# A nanobody against thioredoxin domain-containing protein 17

The target was thioredoxin domain-containing protein 17 from Calyptratae, or possibly one domain of it.

Target sequence: MVRLEYTKGFDGFEKSISQLAQNNAKLFVYFTGEKDDKGVSWCPDCNVAGPKVEAAVKEFAGDDATFLTVDVGNRPFWKDMKNPFREDSRLKLMVIPTLIRWKTVIRLEGDQCEKPDLLEMFFNED

Starting nanobody (VHH) sequence: EVQLQESGGGLVQAGGSLRLSCAASGRTSSIYFMGWFRQAPGKEREFVAEINTRDGSLYYADSVKGRFTISRDNAKNTVYLQMNSLKPEDTAVYYCAADTGSGSLAEYWGQGTQVTVSS

The predicted pose of the binder on its target:
Amino acid sequence: MVRLEYTKGFDGFEKSISQLAQNNAKLFVYFTGEKDDKGVSWCPDCNVAGPKVEAAVKEFAGDDATFLTVDVGNRPFWKDMKNPFREDSRLKLMVIPTLIRWKTVIRLEGDQCEKPDLLEMFFNED
Amino acid sequence: EVQLQESGGGLVQAGGSLRLSCAASGRTSSIYFMGWFRQAPGKEREFVAEINTRDGSLYYADSVKGRFTISRDNAKNTVYLQMNSLKPEDTAVYYCAADTGSGSLAEYWGQGTQVTVSS
Repeated sequence: MVRLEYTKGFDGFEKSISQLAQNNAKLFVYFTGEKDDKGVSWCPDCNVAGPKVEAAVKEFAGDDATFLTVDVGNRPFWKDMKNPFREDSRLKLMVIPTLIRWKTVIRLEGDQCEKPDLLEMFFNED
Repeated sequence: EVQLQESGGGLVQAGGSLRLSCAASGRTSSIYFMGWFRQAPGKEREFVAEINTRDGSLYYADSVKGRFTISRDNAKNTVYLQMNSLKPEDTAVYYCAADTGSGSLAEYWGQGTQVTVSS
């Protein structure tokens, strides 16, 4: 079973990534917008992608992989041009949802995160 | 395509009020969020307020909460920014912005309207 991890905010992201990147052969990172009490994000594309990403993780991510979900925060924070997710040179995060295979150039952005063929390739490819 | 046109800017004394309007035209049915950014001289453009056109949810920057109110006239594809208790620090070019729910910063921008608050 793939290891599922969750963190919120940029400080949580940095803490999680420093711990997980040391001990994992594959690390997948998923950036998505904050959800309300009903599990609905302010980010419409994230609501479409989320169930499809979750299904692909269960089906294609290997037992030796970790899938880290990063909640980037609320909409005013995301709209701040200087938020740390946008400024971080490792991320250069300009759109959510975004999937990154950590320490590689492999990523899916926006509506790519809801396409089954792209998700299968993203999680399966070595 | 979507076009956005702002109006309502001007000169106002501190403590005063202004109401900005932004009319959308073109493929307006694709708009999911509509709102306002502002840019003061020598500063980066910053978020001010936004409305979700589908469910009416409102979002504000902390610096304007309680003073500014965003609203929408669905029939006219127009959003308004009611700016009360204006401060010299609110002096900026105010830009209307819209996006289709893509999670990007904004996909469409107006040309801007100047708001100047004198002390």

The site took in the target's Trp42 to Asp45, a partly helical stretch from Arg75 to Arg86, the loop from Met94 to Pro97, and Gly110, Asp111 and Glu114. Residues are numbered sequentially along each chain, without an antibody scheme. All structures and outcomes were computed rather than measured, so every effect on binding is a prediction.

## CDR1 and CDR3 beside the target's Pro44

Predicted binding improved with the binder substitutions Tyr32 to Trp and Gly101 to Ser. In CDR1, Trp32 lay against the target's Pro44, as the tyrosine had. In CDR3, Ser101 kept the main-chain hydrogen bond to target Asp45, added one from its side chain, and touched Pro44. The backbone of binder Ser102 also bonded to Asp45, while binder Glu50 stopped packing against target Arg75. Neither substitution could be credited alone, and both entered the running best.

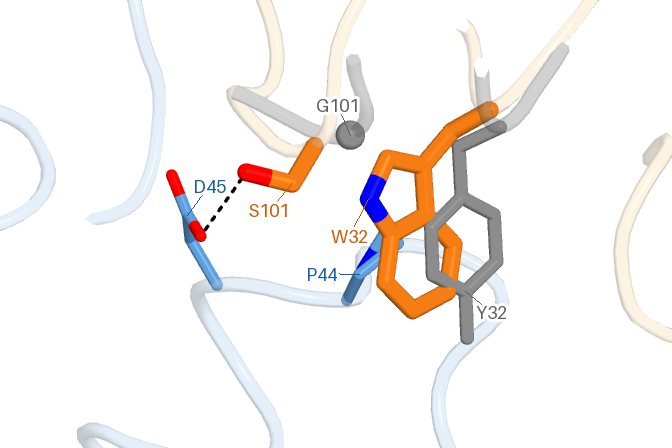
Binder Tyr32 to Trp and Gly101 to Ser beside target Pro44 and Asp45, with old side chains gray, new ones orange and target residues blue. Each close-up shows one of several predicted models, with close polar atoms joined by dashes; the text follows the consensus of the predictions, so the two can differ.

## CDR3 and CDR2 around the target's Arg75

With Asp99 to Tyr and Gly103 to Phe, the binder's modelled grip loosened greatly. Asp99 had formed salt bridges with target Arg75 and Lys79, and the Gly103 backbone had bonded to target Trp78 and Ile96. The variant could not be placed reliably, so lost charge pairing and crowding at the glycine were only possible explanations. Both substitutions were dropped.

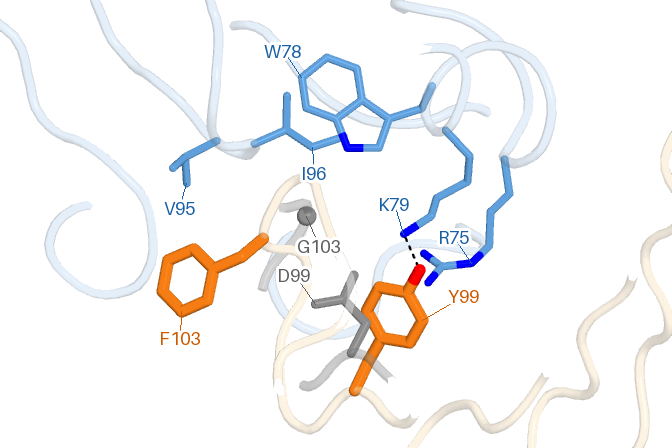
Binder Asp99 to Tyr and Gly103 to Phe, with target Arg75, Trp78, Lys79 and Ile96.

The CDR2 substitution Tyr59 to Arg in the binder sharply weakened predicted binding and was discarded. Tyr59 had rested against target Trp42, Arg75 and Pro76, whereas the variant had no dependable modelled position. Arginine may have been a poor match because it removed a flat ring and brought positive charge near Arg75.

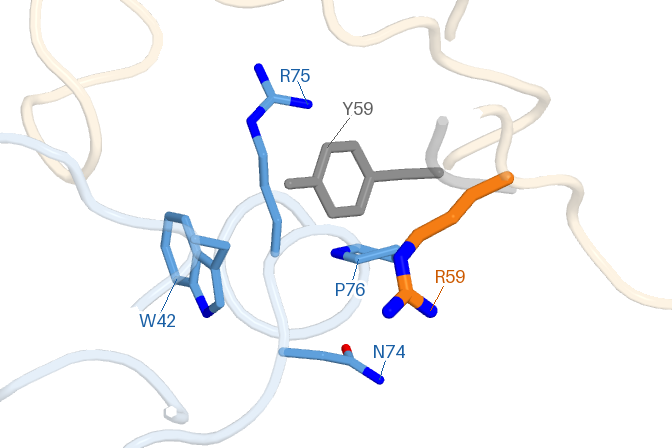
Binder Tyr59 to Arg, with target Trp42, Arg75 and Pro76.

## CDR3 between the target's Asp45 and Val95

For this binder, Ser101 to Phe was predicted to help binding. The serine's hydrogen bonds to target Asp45 and its contact with Pro44 gave way to a ring lying against target Asp45, Val95, Pro97, Gly110 and Asp111. Binder Ser102 meanwhile met Pro44 and made further hydrogen bonds to Asp45. The ring probably buried partly nonpolar surface while its neighbour took over the polar role. Phe101 joined Trp32 in the running best.

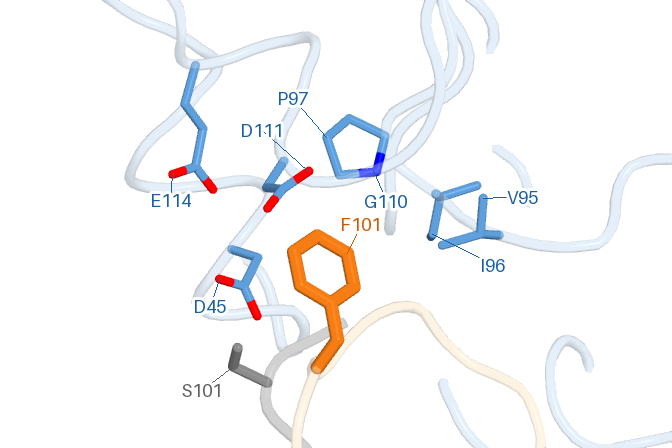
Binder Ser101 to Phe, with target Asp45, Val95, Pro97, Gly110 and Asp111.

Computed binding worsened greatly with binder Ser102 to Pro. Proline still touched target Pro44 and bonded through its backbone to Arg75, but the hydrogen bonds to Asp45 vanished, as expected of a residue with neither a hydroxyl nor an amide hydrogen. Binder Phe101 also lost target Asp45 and Val95, and binder Phe37 lost target Met81, suggesting a wider shift. Ser102 stayed.

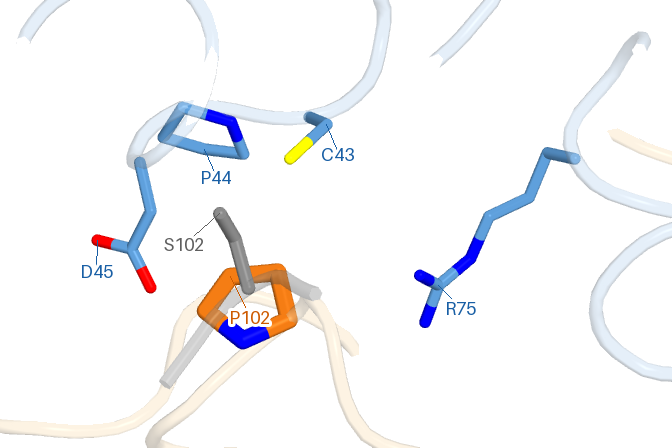
Binder Ser102 to Pro, with target Pro44, Asp45 and Arg75.

## The binder's aromatic contacts and their neighbours

The predicted grip of the variant with Phe33 to Tyr and Ser104 to Thr loosened markedly. Tyr33 kept the contact with target Arg75 but exchanged packing on Pro44 for a hydrogen bond to the Trp42 backbone. Thr104 settled against target Val95, which serine had only grazed. Binder Phe101 lost target Pro97, and binder Ser102 lost some of its bonding to target Asp45. Either substitution could have displaced CDR3, and neither was kept.

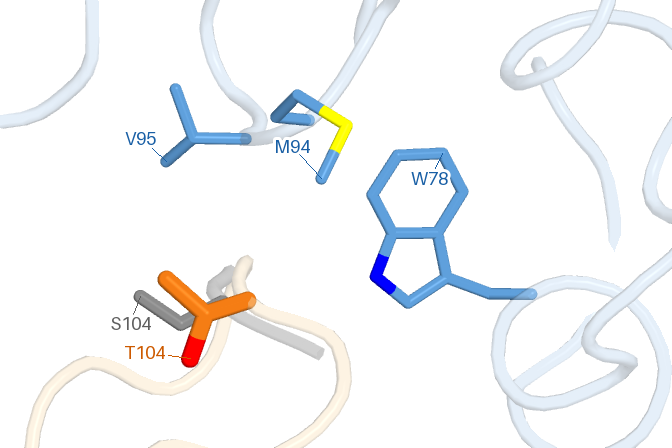
Binder Ser104 to Thr, with target Trp78, Met94 and Val95.

The paired substitutions Tyr59 to Asp and Phe101 to Tyr in the binder greatly weakened modelled binding and were set aside. Asp59 touched target Pro76 but no longer Trp42 or Arg75. Tyr101 preserved the phenylalanine's packing and added hydrogen bonds to the backbone of target Gly110 and Asp111. The contacts pointed to position 59 as the likelier cause, but Tyr101 was never tested alone.

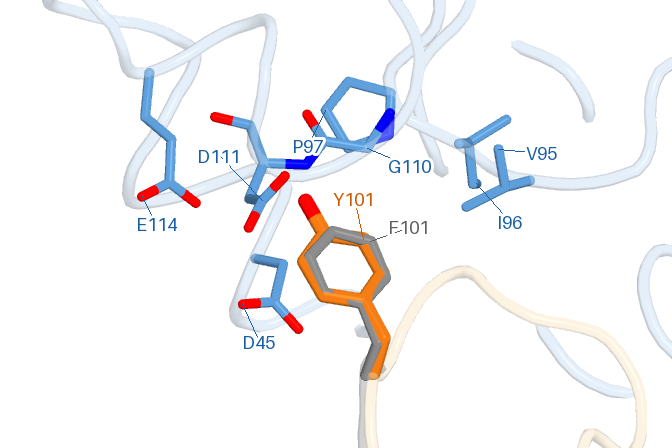
Binder Phe101 to Tyr, with target Asp45, Val95, Pro97, Gly110 and Asp111.

For this binder, Phe33 to Gln with Tyr59 to Trp was predicted to hinder binding severely. The original rings had together covered target Trp42, Pro44, Arg75 and Pro76. The variant's placement was too uncertain to show whether losing one ring or enlarging the other mattered more. The running best stood.

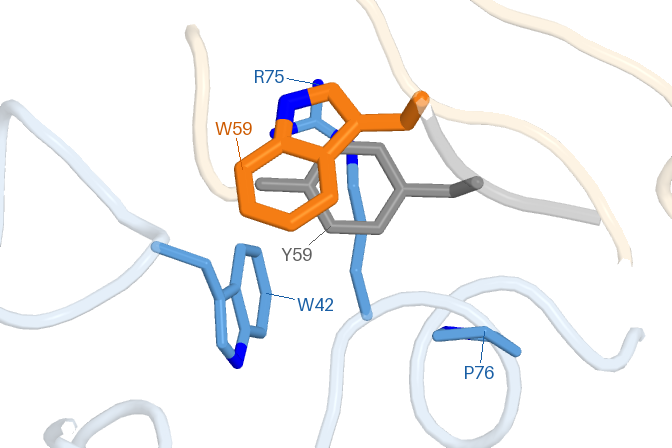
Binder Tyr59 to Trp, with target Trp42, Arg75 and Pro76.

## CDR3 around the target's Lys79

Predicted binding became much worse with binder Asp99 to Glu and Phe101 to Leu, and neither was retained. Glu99 maintained the salt bridges to target Arg75 and Lys79, while Leu101 merely brushed target Asp45. Loss of the ring's broad packing was the plainest explanation, though the longer acid might also have strained the loop.

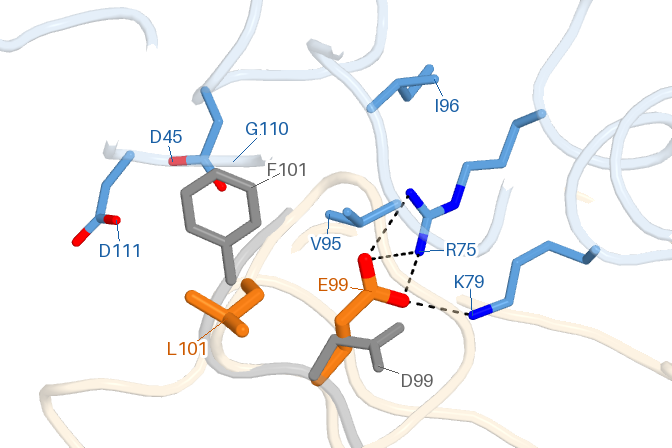
Binder Asp99 to Glu and Phe101 to Leu, with target Asp45, Arg75, Lys79 and Val95.

The computed grip of the Leu105 to Gly variant loosened greatly. Binder Leu105 had nestled against target Lys79, Met81 and Arg86, whereas glycine offered only a backbone hydrogen bond to Lys79. Leucine probably suited the methionine and the hydrocarbon stems of the basic residues, and it was retained.

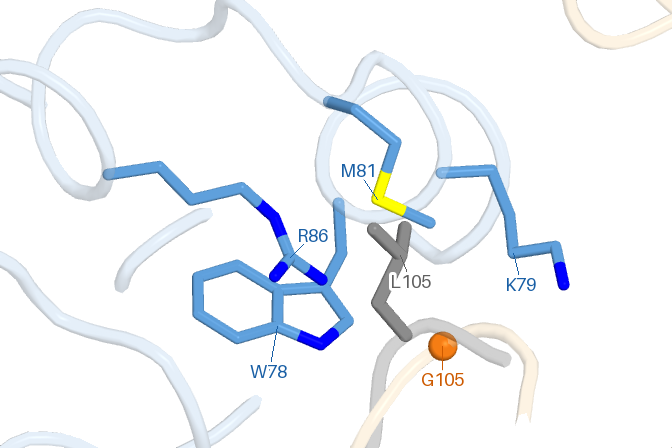
Binder Leu105 to Gly, with target Lys79, Met81 and Arg86.

## Along the target's Trp42 to Asp45

Across CDR2 and CDR3, Tyr59 to His and Ser102 to Ile in the binder weakened predicted binding by a large margin. No trustworthy placement emerged. Histidine offered a smaller, more polar ring to target Trp42, Arg75 and Pro76, and isoleucine lacked the hydroxyl that had bonded to target Asp45. Either could have mattered, and both were dropped.

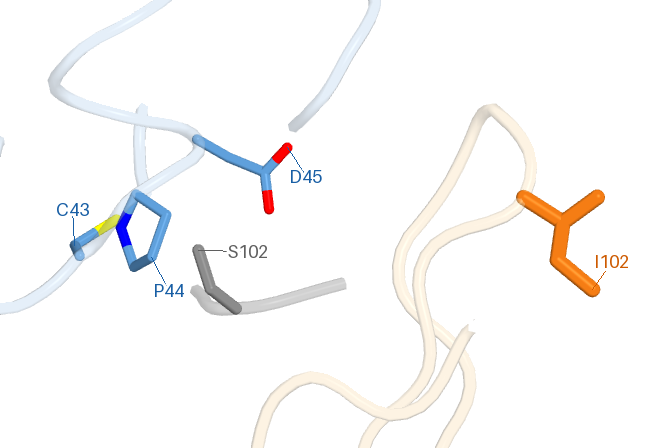
Binder Ser102 to Ile, with the variant laid onto the earlier design's pose beside target Cys43, Pro44 and Asp45.

For this binder, Trp32 to His hindered modelled binding. Both rings touched target Pro44, but binder Phe101 lost its contact with target Pro97. The larger ring may have helped position CDR3, although the contacts did not show how. Trp32 stayed.

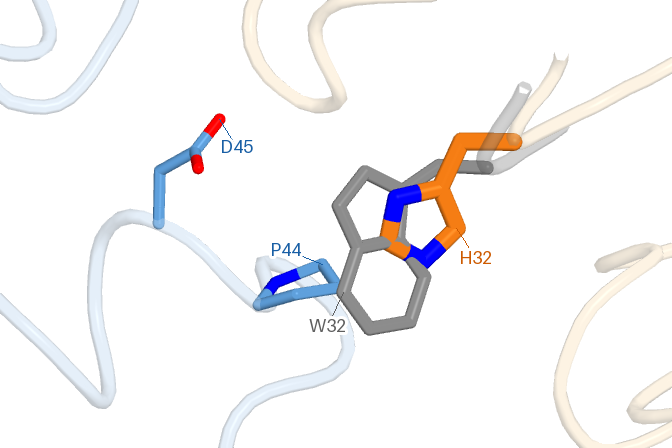
Binder Trp32 to His, with target Pro44 and Asp45.

## CDR3 along the target's Met94 to Pro97 loop

Binding was predicted to worsen with binder Phe101 to Trp, which was not kept. Tryptophan only skimmed target Asp45 and gave up the packing against Val95, Pro97, Gly110 and Asp111. Its fused rings were perhaps too large to sit where phenylalanine had.

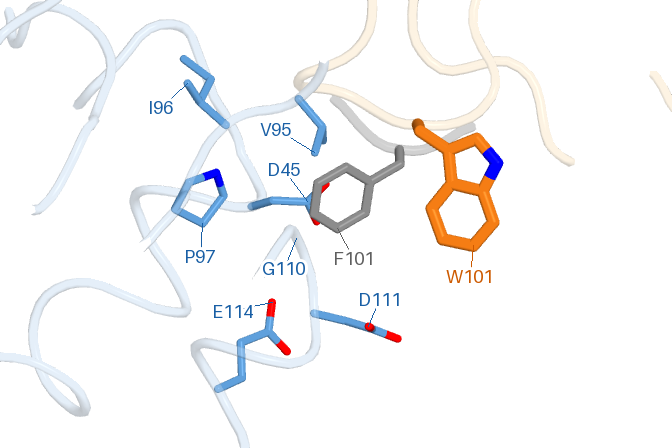
Binder Phe101 to Trp, with target Asp45, Val95, Pro97, Gly110 and Asp111.

With Phe101 to Met and Ser102 to Pro, the binder's modelled grip loosened. Met101 found no lasting contact in place of the ring's. Pro102 touched target Pro44 and Asp45 and kept the backbone bond to Arg75, but made no hydrogen bond to Asp45. The contacts did not explain why this step cost less than Pro102 alone. The running best was unchanged.

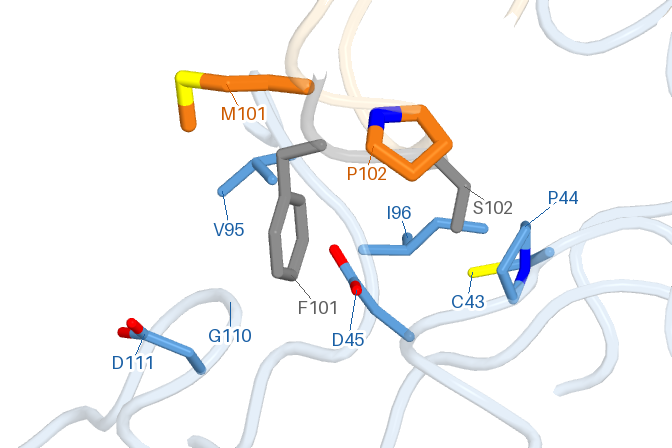
Binder Phe101 to Met and Ser102 to Pro, with target Pro44, Asp45, Val95 and Asp111.

The adjacent substitutions Ser104 to Gly and Leu105 to Gly in the binder greatly weakened predicted binding and were rejected. Position 104 remained in only glancing contact, while the leucine's packing against target Lys79, Met81 and Arg86 faded to a light touch. Binder Phe37 lost target Met81, and binder Phe101 lost target Val95 and Pro97, possibly reflecting a more flexible loop. Removing the leucine alone had already produced a large predicted loss.

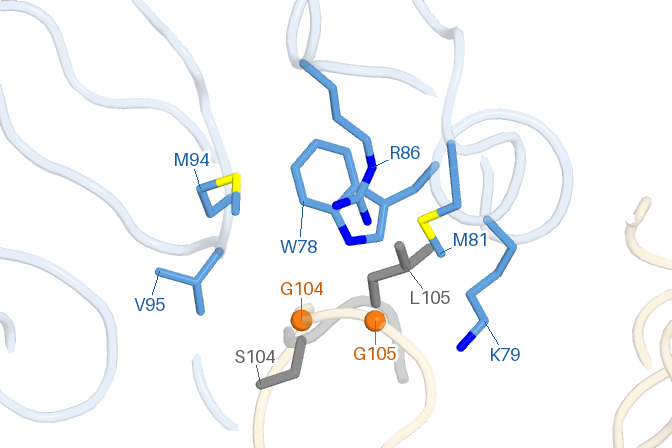
Binder Ser104 to Gly and Leu105 to Gly, with target Lys79, Met81, Arg86, Met94 and Val95.

## The whole interface

The best design carried Tyr32 to Trp and Gly101 to Phe, the latter by way of serine. It was predicted to bind far better than the starting nanobody, and its interface was modelled with confidence.

Final sequence: EVQLQESGGGLVQAGGSLRLSCAASGRTSSIWFMGWFRQAPGKEREFVAEINTRDGSLYYADSVKGRFTISRDNAKNTVYLQMNSLKPEDTAVYYCAADTFSGSLAEYWGQGTQVTVSS

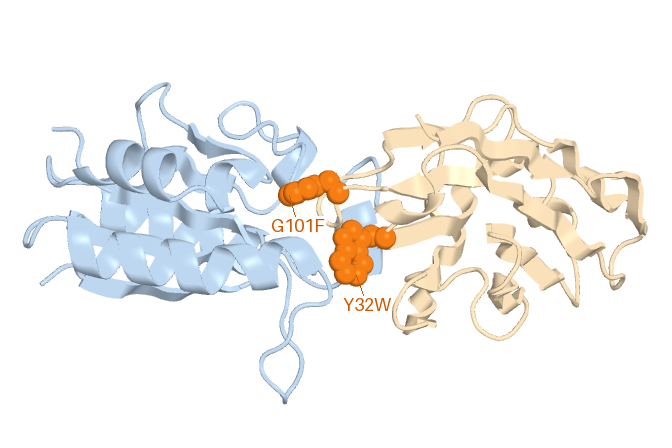
The final complex, with the target pale blue, the binder pale orange and its substituted side chains, Trp32 and Phe101, as orange spheres.

The predictions favored a CDR3 that mixed packing with polar contacts. Binder position 101 did best with phenylalanine, reaching target Val95, Pro97, Gly110 and Asp111. Tyrosine reached the same patch, but its own effect remained unresolved. Binder Ser102 supplied a small hydroxyl for target Asp45, and binder Leu105 a hydrophobic side chain for target Lys79, Met81 and Arg86. The backbone of binder Gly103 bonded to target Trp78 and Ile96, and the binder's acidic Asp99 and Glu50 paired with target Arg75 and Lys79, though no step isolated their roles.

Outside CDR3, the predictions favored aromatic binder residues, namely Trp32, Phe33 and Tyr59, over the target's Trp42, Pro44, Arg75 and Pro76. The binder's framework residues Phe37, Glu44 and Phe47 added packing but were never varied.

The clearest binder substitutions to avoid, each unfavorable alone in the predictions, were arginine at 59, proline at 102 and glycine at 105, followed by histidine at 32 and tryptophan at 101. Variants that gained hydrogen bonds while giving up ring packing at 33 or 59 were also predicted to fare poorly.